Tuning an antibody Fv against a Parcubacteria cold-shock domain protein

The target surface covered in this run combined a stretch of short helices and an acidic loop with a neighbouring loop from earlier in the chain, offering a mix of hydrophobic and charged side chains. It belongs to a CSD domain-containing protein from the Parcubacteria group.

Target sequence: MPKKEFGTVKFYNIAKSYGFIESDGKDDIFFPFKAFADDVTAGDVRKLKGAKVEFTTEPGKEGKVFVKNLRPVSAKK

Starting Fv: VH: QVQLVQSGAEVKKPGASVKVSCKAFGYTFTDYYIHWVRQAPGQGLEWVGWILDDDGNARYAQKFQGRVTMTRDTSISTAYMELSRLRSDDTAVYYCARNGDSSIFPLASWGQGTMVTVSS VL: DIQMTQSPSSVSASVGDRVTIACQASQYIYDYVNWYQQRPGKAPQLLIYKASNLQSGVPSRFSGSGSGTDFTLTINSLQPEDFATYYCQQQYDGASTFGGGTKLEIK

The predicted pose of the binder on its target:
């Protein structure tokens, strides 16, 4: 099972369908539309800037990572 | 009950513009993608683009970039697609469609379609 | 743009038959494929989303499968109301393209 990771969305460009996740002390992580979990709603997308998110990563070529299963989290959840 | 009701058929000459409306009923309009999909007579479906919110966040298929504008008016729960510099091969039924309540991926609800005919 | 190649373009079948419709993407798109049914003179209706998820209210005789570039829609035990045109749609990068359609006709 891939380990669940957490971060905060720095921004999401709705029209171009990509964004970045920021994490403490690390480079920002690119994510495209395909990173979204199956249950992400349009309401989630509209509120994505600054949202806390959970996700997993897969290793890519040349040290890159691919974000998957990205969804917002609530403070209580 | 979700319902998308589109404006009536249009007949246009080449070079003109057309603006099709899609009025939403039965749900809170503001937090859904509205997609536009067209179908020429006897042909398949062709995606035109989508609009998400009031800030003009929209995305268009490359083929239509520069000729299509999608807008919406939340005060009347209505989305619009305007296509300019019309030519005869723009003759098609134009559908609006909305994503599902629990996911952005499917086009779960569709309007009845608007026939746009472009002829000289 | 990602192209979706649908096959066959038409198929004749009888009530009770099993039919499989194929869709092939021009690049790897994981499972970002939806399937739609369109009856003559009607708007399309969603059947399957994300390759294999059955939309609420769609009969269980419809199923979808595939990942990567090759996807199928299967209809088990055809019913009279299933004679329609079927479209696949990719939604990989937020934009979309449809396949050319498969017309399913009564034999």
């Amino acid at each position: 099972m891939p380990k669940k990771e957490f971060g905060t969305v720095k921004f999401y460009n709705i029209a171009k369908s990509y964004g970045f996740i920021e994490s403490d002390g690390k480079d920002d992580i690119f994510f495209p539309f395909k990173a979204f979990a199956d249950d992400v709603t349009a309401g989630d997308v509209r509120k994505l800037k600054g949202a806390k998110v959970e996700f997993t990563t897969e290793p890519g070529k040349e040290g890159k990572v691919f974000v998957k299963n990205l969804r917002p989290v609530s403070a209580k959840k | 009950q979700v319902q998308l009701v589109q404006s009536g058929a249009e007949v246009k000459k080449p070079g003109a513009s057309v603006k099709v409306s899609c009025k939403a009923f039965g749900y809170t309009f503001t937090d859904y993608y509205i997609h536009w999909v067209r179908q020429a007579p006897g042909q398949g479906l062709e995606w035109v683009g989508w609009i998400l919110d009031d800030d003009g966040n929209a995305r268009y298929a490359q083929k239509f970039q520069g000729r299509v504008t999608m807008t919406r008016d939340t005060s009347i729960s209505t989305a619009y697609m305007e296509l300019s510099r019309l030519r005869s091969d723009d003759t098609a039924v134009y559908y609006c469609a909305r994503n599902g309540d629990s996911s952005i991926f499917p086009l779960a609800s569709w309007g009845q379609g608007t026939m746009v005919t472009v002829s000289s | 743009d990602i192209q979706m190649t649908q096959s066959p373009s038409s198929v004749s079948a009888s009530v009770g038959d099993r039919v499989t419709i194929a869709c092939q993407a021009s690049q790897y798109i994981y499972d970002y494929v939806n399937w739609y049914q369109q009856r003559p003179g009607k708007a399309p209706q969603l059947l399957i989303y994300k390759a294999s998820n059955l939309q609420s209210g769609v009969p269980s005789r419809f199923s979808g499968s595939g990942s990567g570039t090759d996807f199928t829609l299967t209809i088990n035990s055809l019913q009279p109301e299933d004679f329609a045109t079927y479209y696949c749609q990719q939604q990989y990068d937020g934009a979309s393209t449809f396949g050319g359609g498969t017309k399913l006709e009564i034999k």

Every structure and binding outcome here came from prediction, and none was measured. HC and LC mark the antibody's heavy and light chains, each numbered sequentially. Each round mutated the parent sequence, meaning the best design up to that point.

Round 1, HC W50L + R59Y + D101N, was predicted to impair binding. It shrank an aromatic side chain in CDR-H2 and removed a charge from each of CDR-H2 and CDR-H3. Neither this variant nor the starting Fv could be placed reliably on the target, so no contacts explained the result.

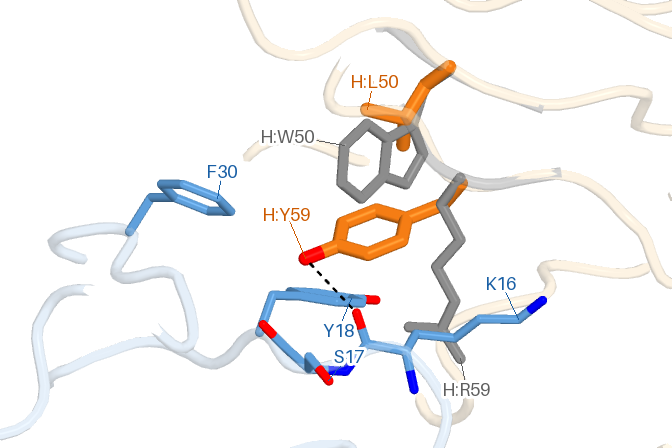
HC W50L + R59Y near target Lys16, Ser17, Tyr18 and Phe30, with the old binder overlaid on the new pose, old side chains gray, new ones orange and target residues blue. Only one of the repeated predictions is pictured each time, with dashes for its possible hydrogen bonds; the discussion ignores those that don't recur across predictions.

Round 2, HC Y33P + F105S + LC G94T, was also expected to hurt. Aromatic rings were removed from CDR-H1 and CDR-H3, and CDR-L3 lost a flexible glycine. The pose remained uncertain, and the starting Fv stayed the parent sequence.

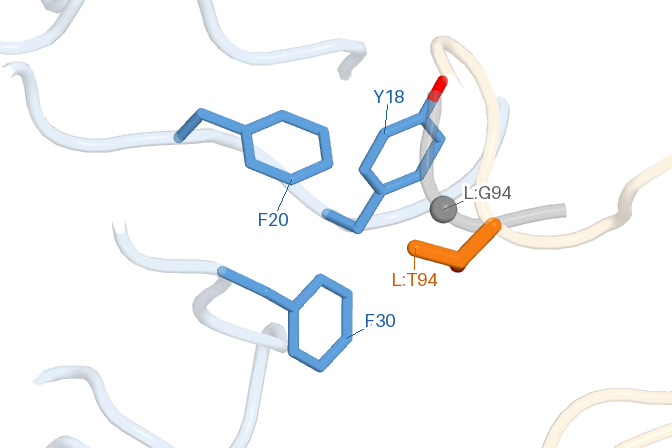
LC G94T near target Tyr18, Phe20 and Phe30, with the old binder overlaid on the new pose.

In round 3, HC N57G + S103R + LC Y92F, the modelled interface improved, and a credible pose emerged. HC Arg103 in CDR-H3 lay against target Asp38, forming a salt bridge and a main-chain hydrogen bond, a natural match for an acidic loop. LC Phe92 in CDR-L3 rested against target Lys34, while HC Gly57 in CDR-H2 only grazed target Ile14. All three mutations were carried forward.

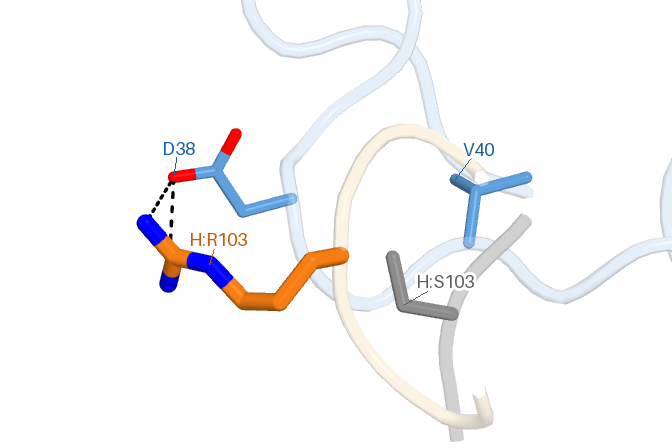
HC S103R beside target Asp38 and Val40.

Round 4, the reversion HC G57N, was predicted to be very harmful. Glycine had hardly reached target Ile14, yet restoring asparagine alone left the pose unresolved. Its value probably lay in leaving room or in permitting a backbone turn that CDR-H2 needed.

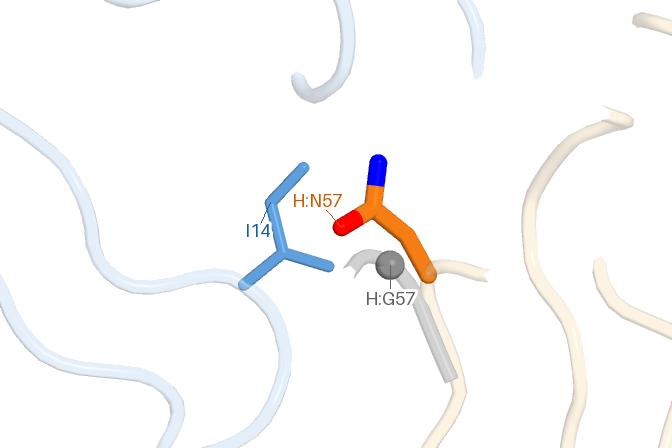
HC G57N beside target Ile14.

With HC L52I in round 5, the modelled interface deteriorated sharply. This CDR-H2 leucine had nestled among target Ile14, Ala42, Val45 and Arg46, and the variant had no dependable placement. Isoleucine is similarly hydrophobic but branches closer to the backbone, which suggested that shape mattered here.

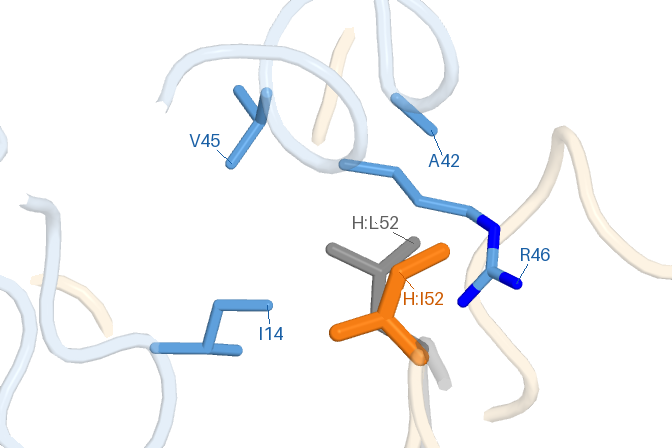
HC L52I among target Ile14, Ala42, Val45 and Arg46.

Round 6, HC Y33W + S102N + LC G94W, was expected to hurt badly. HC Tyr33 had leaned on target Ala42, HC Ser102 had skimmed target Asp38 and Asp39, and LC Gly94 had brushed target Ser17 and Phe33. Every replacement was larger, so crowding may explain why the pose became uncertain.

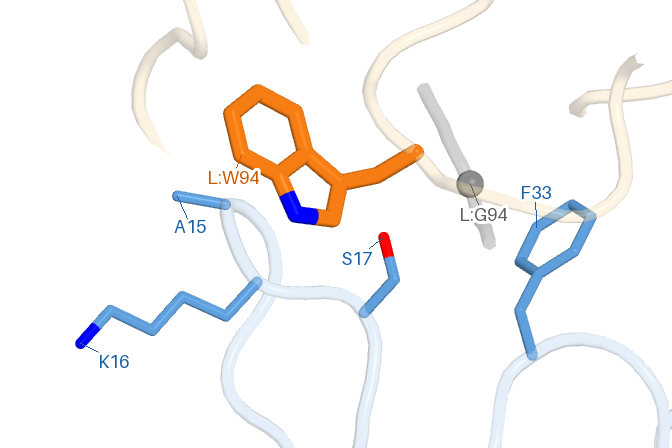
LC G94W near target Ala15, Lys16, Ser17 and Phe33, with the variant overlaid on the earlier pose.

Round 7, HC Y32N + N99M + LC F92L, was predicted to impair binding severely. Both HC positions had made only glancing contact with target Ala42, whereas LC Phe92 had offered a flat ring to target Lys34. Removing that ring may have helped unsettle the pose, but the mutations were not separated.

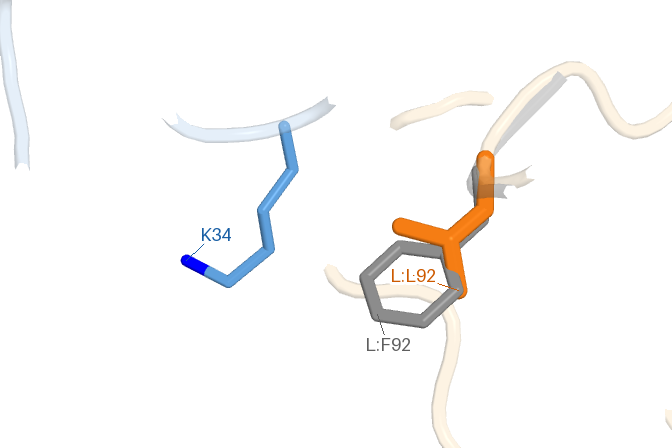
LC F92L beside target Lys34, with the variant overlaid on the earlier pose.

HC R59V, alone in round 8, was predicted to be strongly harmful. The CDR-H2 arginine had lain against target Ala15 and hydrogen-bonded to its backbone and to target Ser17. Valine's side chain has neither that reach nor any hydrogen-bond donor, a likely reason no convincing complex formed.

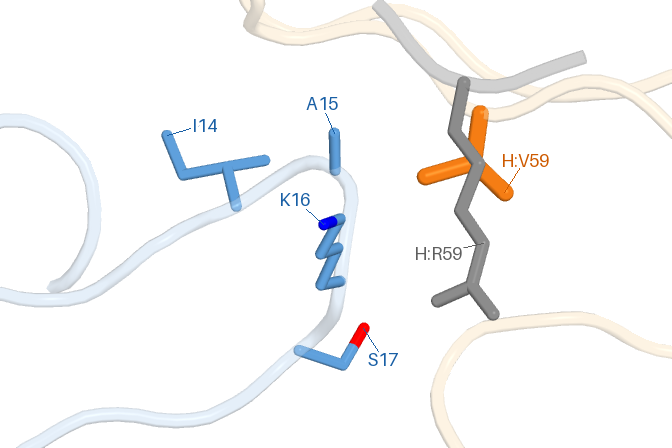
HC R59V near target Ile14, Ala15, Lys16 and Ser17.

In round 9, HC L52Y + S102A + LC K50R, the modelled interface deteriorated greatly and lost its defined pose. Tyrosine may have overfilled the site of HC Leu52, consistent with the shape sensitivity in round 5. However, the other mutations also altered HC Ser102 beside the acidic loop and LC Lys50 in CDR-L2, which had formed a salt bridge with target Asp38.

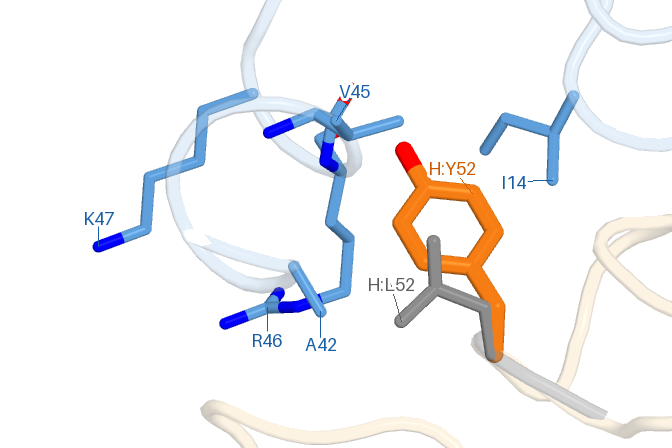
HC L52Y among target Ile14, Ala42, Val45, Arg46 and Lys47, with the variant overlaid on the earlier pose.

Round 10, HC F105R, was predicted to improve binding greatly. The CDR-H3 phenylalanine had contacted target Phe33, Thr41 and Ala42. Arginine still lay against target Phe33 and added hydrogen bonds to the backbone of target Phe33 and Phe36, so it apparently satisfied carbonyl groups that a phenyl ring could not.

Elsewhere, HC Ile104 gained contact with target Val40, and LC Tyr30 with target Lys68. HC Trp50 and Arg59 stopped packing against target Ala15, and LC Lys50 traded its salt bridge with target Asp38 for simple contact. This variant became the parent sequence.

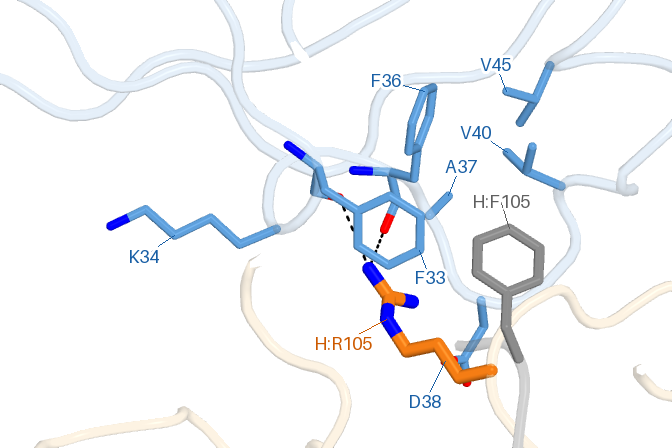
HC F105R among target Phe33, Lys34, Phe36, Ala37, Asp38, Val40 and Val45.

Round 11, HC I34M + D101I + P106N, was expected to hurt. None of these positions had touched the target consistently, and afterwards only HC Ile101 brushed target Thr41. The damage seemed indirect: HC Asp31 lost packing with target Gly43, HC Asp53 lost it with target Ile14, and the salt bridge to target Asp38 passed from HC Arg103 to LC Lys50.

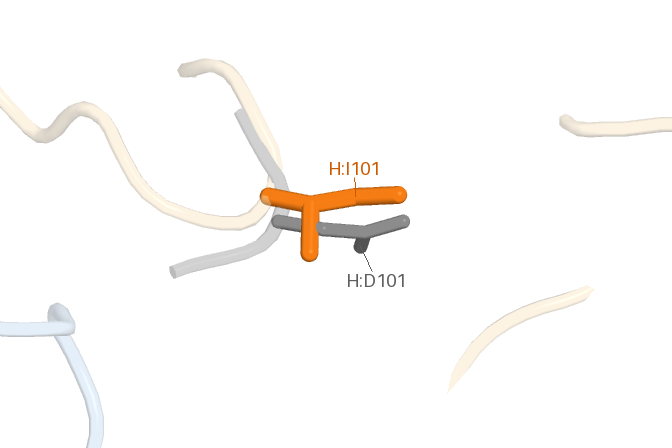
HC D101I, with no target residue close enough to draw.

Round 12 isolated HC D101I, which was predicted to be very harmful. Isoleucine again grazed target Thr41, the salt bridge switched in the same way, and HC Asp53 and Ile104 lost target Ile14 and Val40, respectively. The aspartate may have organized CDR-H3 from within the antibody. The milder result in round 11 hinted that the accompanying mutations had partly compensated.

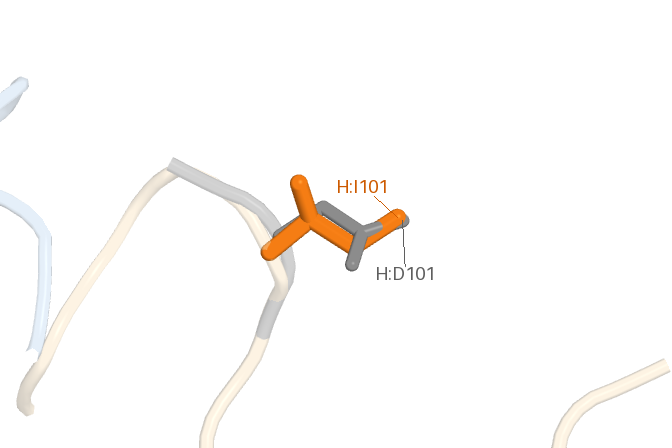
HC D101I, without any target residue in drawing range.

Round 13, HC L52S + R59N + I104L, was predicted to impair binding heavily, and the pose was no longer reliable. It removed the hydrophobic bulk of HC Leu52 and shortened the side chain that reached target Ser17. It also reshaped HC Ile104, which had fitted among target Phe33, Phe36, Val40, Thr41, Ala42 and Val45. Any of these could have been responsible.

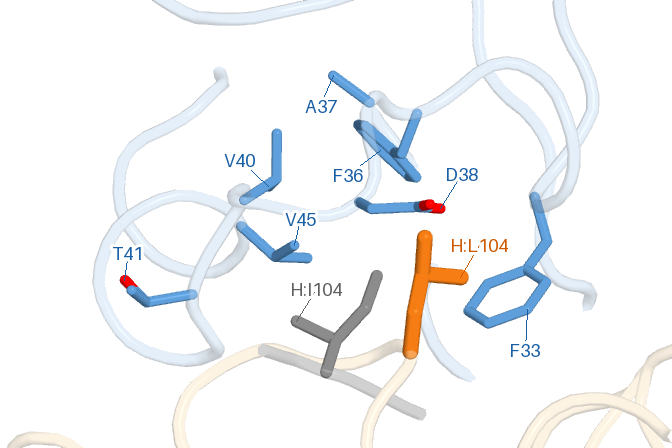
HC I104L among target Phe33, Phe36, Ala37, Asp38, Val40, Thr41 and Val45.

With HC D31F + R59S + LC Y32F in round 14, the modelled interface deteriorated steeply. HC Asp31 had formed a salt bridge with target Arg46 and a main-chain hydrogen bond with target Gly43. HC Arg59 had bonded to target Ser17, and LC Tyr32 to the backbone of target Lys34. Stripping away their charged groups and hydroxyl together probably explained the lack of a settled pose.

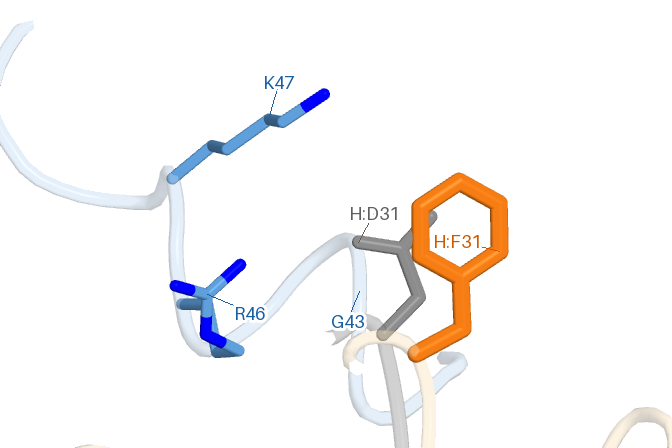
HC D31F near target Gly43, Arg46 and Lys47.

Round 15, HC D53S + N99W + LC F92L, was expected to hurt a great deal, and it gave no trustworthy placement. HC Asp53 had rested against target Ile14 and Arg46, while HC Asn99 had sat near target Ala42, where tryptophan might not fit. LC Phe92 had both packed against target Lys34 and shared a main-chain hydrogen bond with it. Its replacement was again a suspect, though never tested alone.

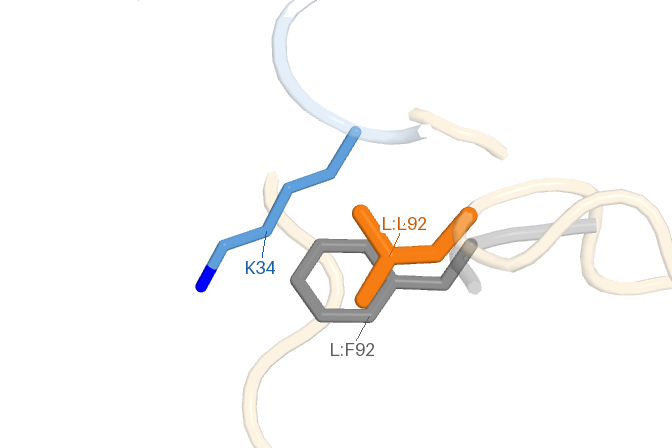
LC F92L next to target Lys34, with the variant superimposed on the earlier pose.

Round 16, HC G57S + S102H + I104L, was predicted to be highly harmful, leaving the pose undefined. It added a side chain near target Ile14, enlarged a serine that had skirted the acidic loop, and moved the branch point of the well-packed HC Ile104. Round 4 made the loss of glycine a plausible cause.

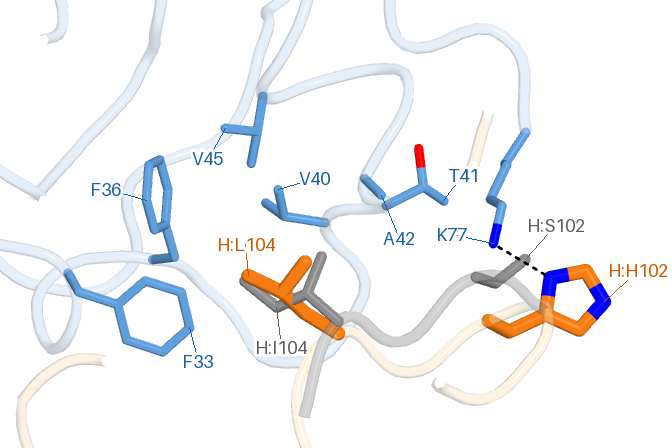
HC S102H + I104L near target Phe33, Phe36, Val40, Thr41, Ala42, Val45 and Lys77.

Round 17, HC G56E + S102H + P106N, was expected to help. HC Gly56 had merely brushed target Ala15, whereas Glu56 formed a main-chain hydrogen bond with it, an interaction that did not directly use the new charge. HC His102 replaced serine's faint contacts with packing against target Thr41, and HC Asn106 made no lasting contact.

HC Arg59 also regained target Ala15, and HC Arg105 added a hydrogen bond to the backbone of target Lys34, although HC Ile104 lost target Val45. All three mutations entered the parent sequence, with no way to divide the credit. Histidine's acceptance here pointed to the other mutations as the problem in round 16.

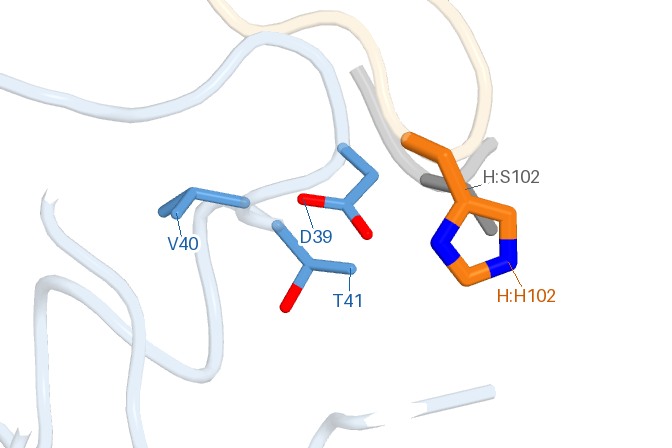
HC S102H beside target Asp39, Val40 and Thr41.

Round 18, HC Y33I + G57W + LC Q91M, was predicted to impair binding drastically. HC Tyr33 had contacted target Ala42 and LC Gln91 had contacted target Phe33, but the variant could not be positioned with confidence. Tryptophan in place of HC Gly57 was a likely culprit, since even asparagine had been poorly tolerated.

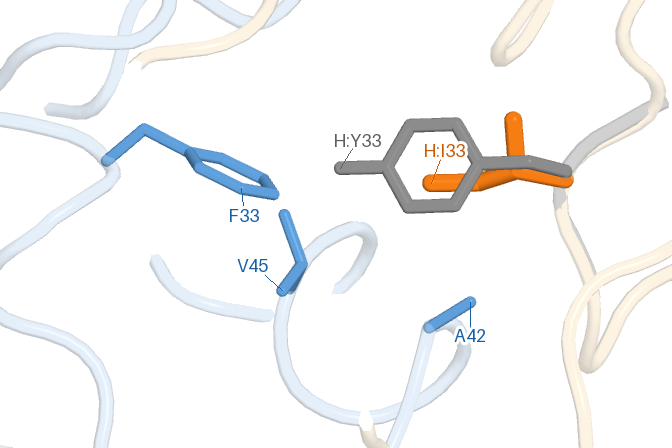
HC Y33I near target Phe33, Ala42 and Val45, with the variant overlaid on the earlier pose.

The best design was the one from round 17, carrying HC G56E + N57G + S102H + S103R + F105R + P106N + LC Y92F. It had a confidently modelled interface and was predicted to bind far better than the starting Fv.

Final Fv: VH: QVQLVQSGAEVKKPGASVKVSCKAFGYTFTDYYIHWVRQAPGQGLEWVGWILDDDEGARYAQKFQGRVTMTRDTSISTAYMELSRLRSDDTAVYYCARNGDHRIRNLASWGQGTMVTVSS VL: DIQMTQSPSSVSASVGDRVTIACQASQYIYDYVNWYQQRPGKAPQLLIYKASNLQSGVPSRFSGSGSGTDFTLTINSLQPEDFATYYCQQQFDGASTFGGGTKLEIK

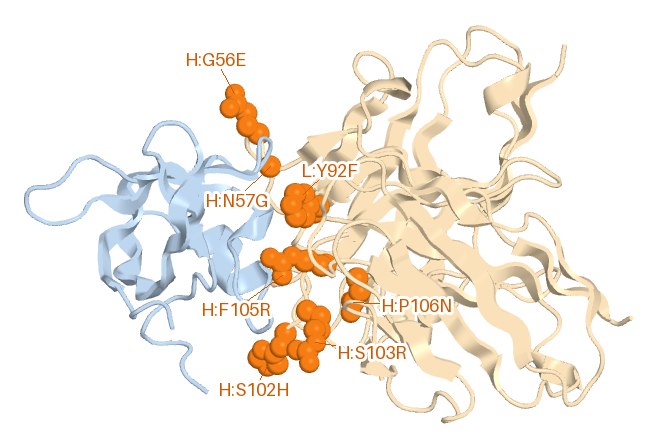
The whole final complex, with the target pale blue, the binder pale orange and side chains that differ from the start as orange spheres.

For this target, the predictions favored closely fitted aliphatic side chains: leucine at HC 52 against target Ile14, Ala42, Val45 and Arg46, and isoleucine at HC 104 against the patch around target Phe33, Phe36 and Val40. Around them they favored polar partners, namely arginine at HC 105 for the backbone of target Phe33, Lys34 and Phe36, arginine at HC 59 for target Ser17, and aspartate at HC 31 for target Arg46. Rings added further packing, with LC Tyr30, Tyr32 and Phe92 around target Lys34, HC Tyr33 on target Ala42, HC Trp50 on target Ile14 and HC His102 on target Thr41.

The clearest things to avoid, judging from single mutations, were changing the branching at HC 52, swapping HC Arg59 for a short hydrophobe, adding a side chain at HC Gly57 and making HC Asp101 hydrophobic. Those last two residues hardly met the target, yet the predictions strongly favored keeping them.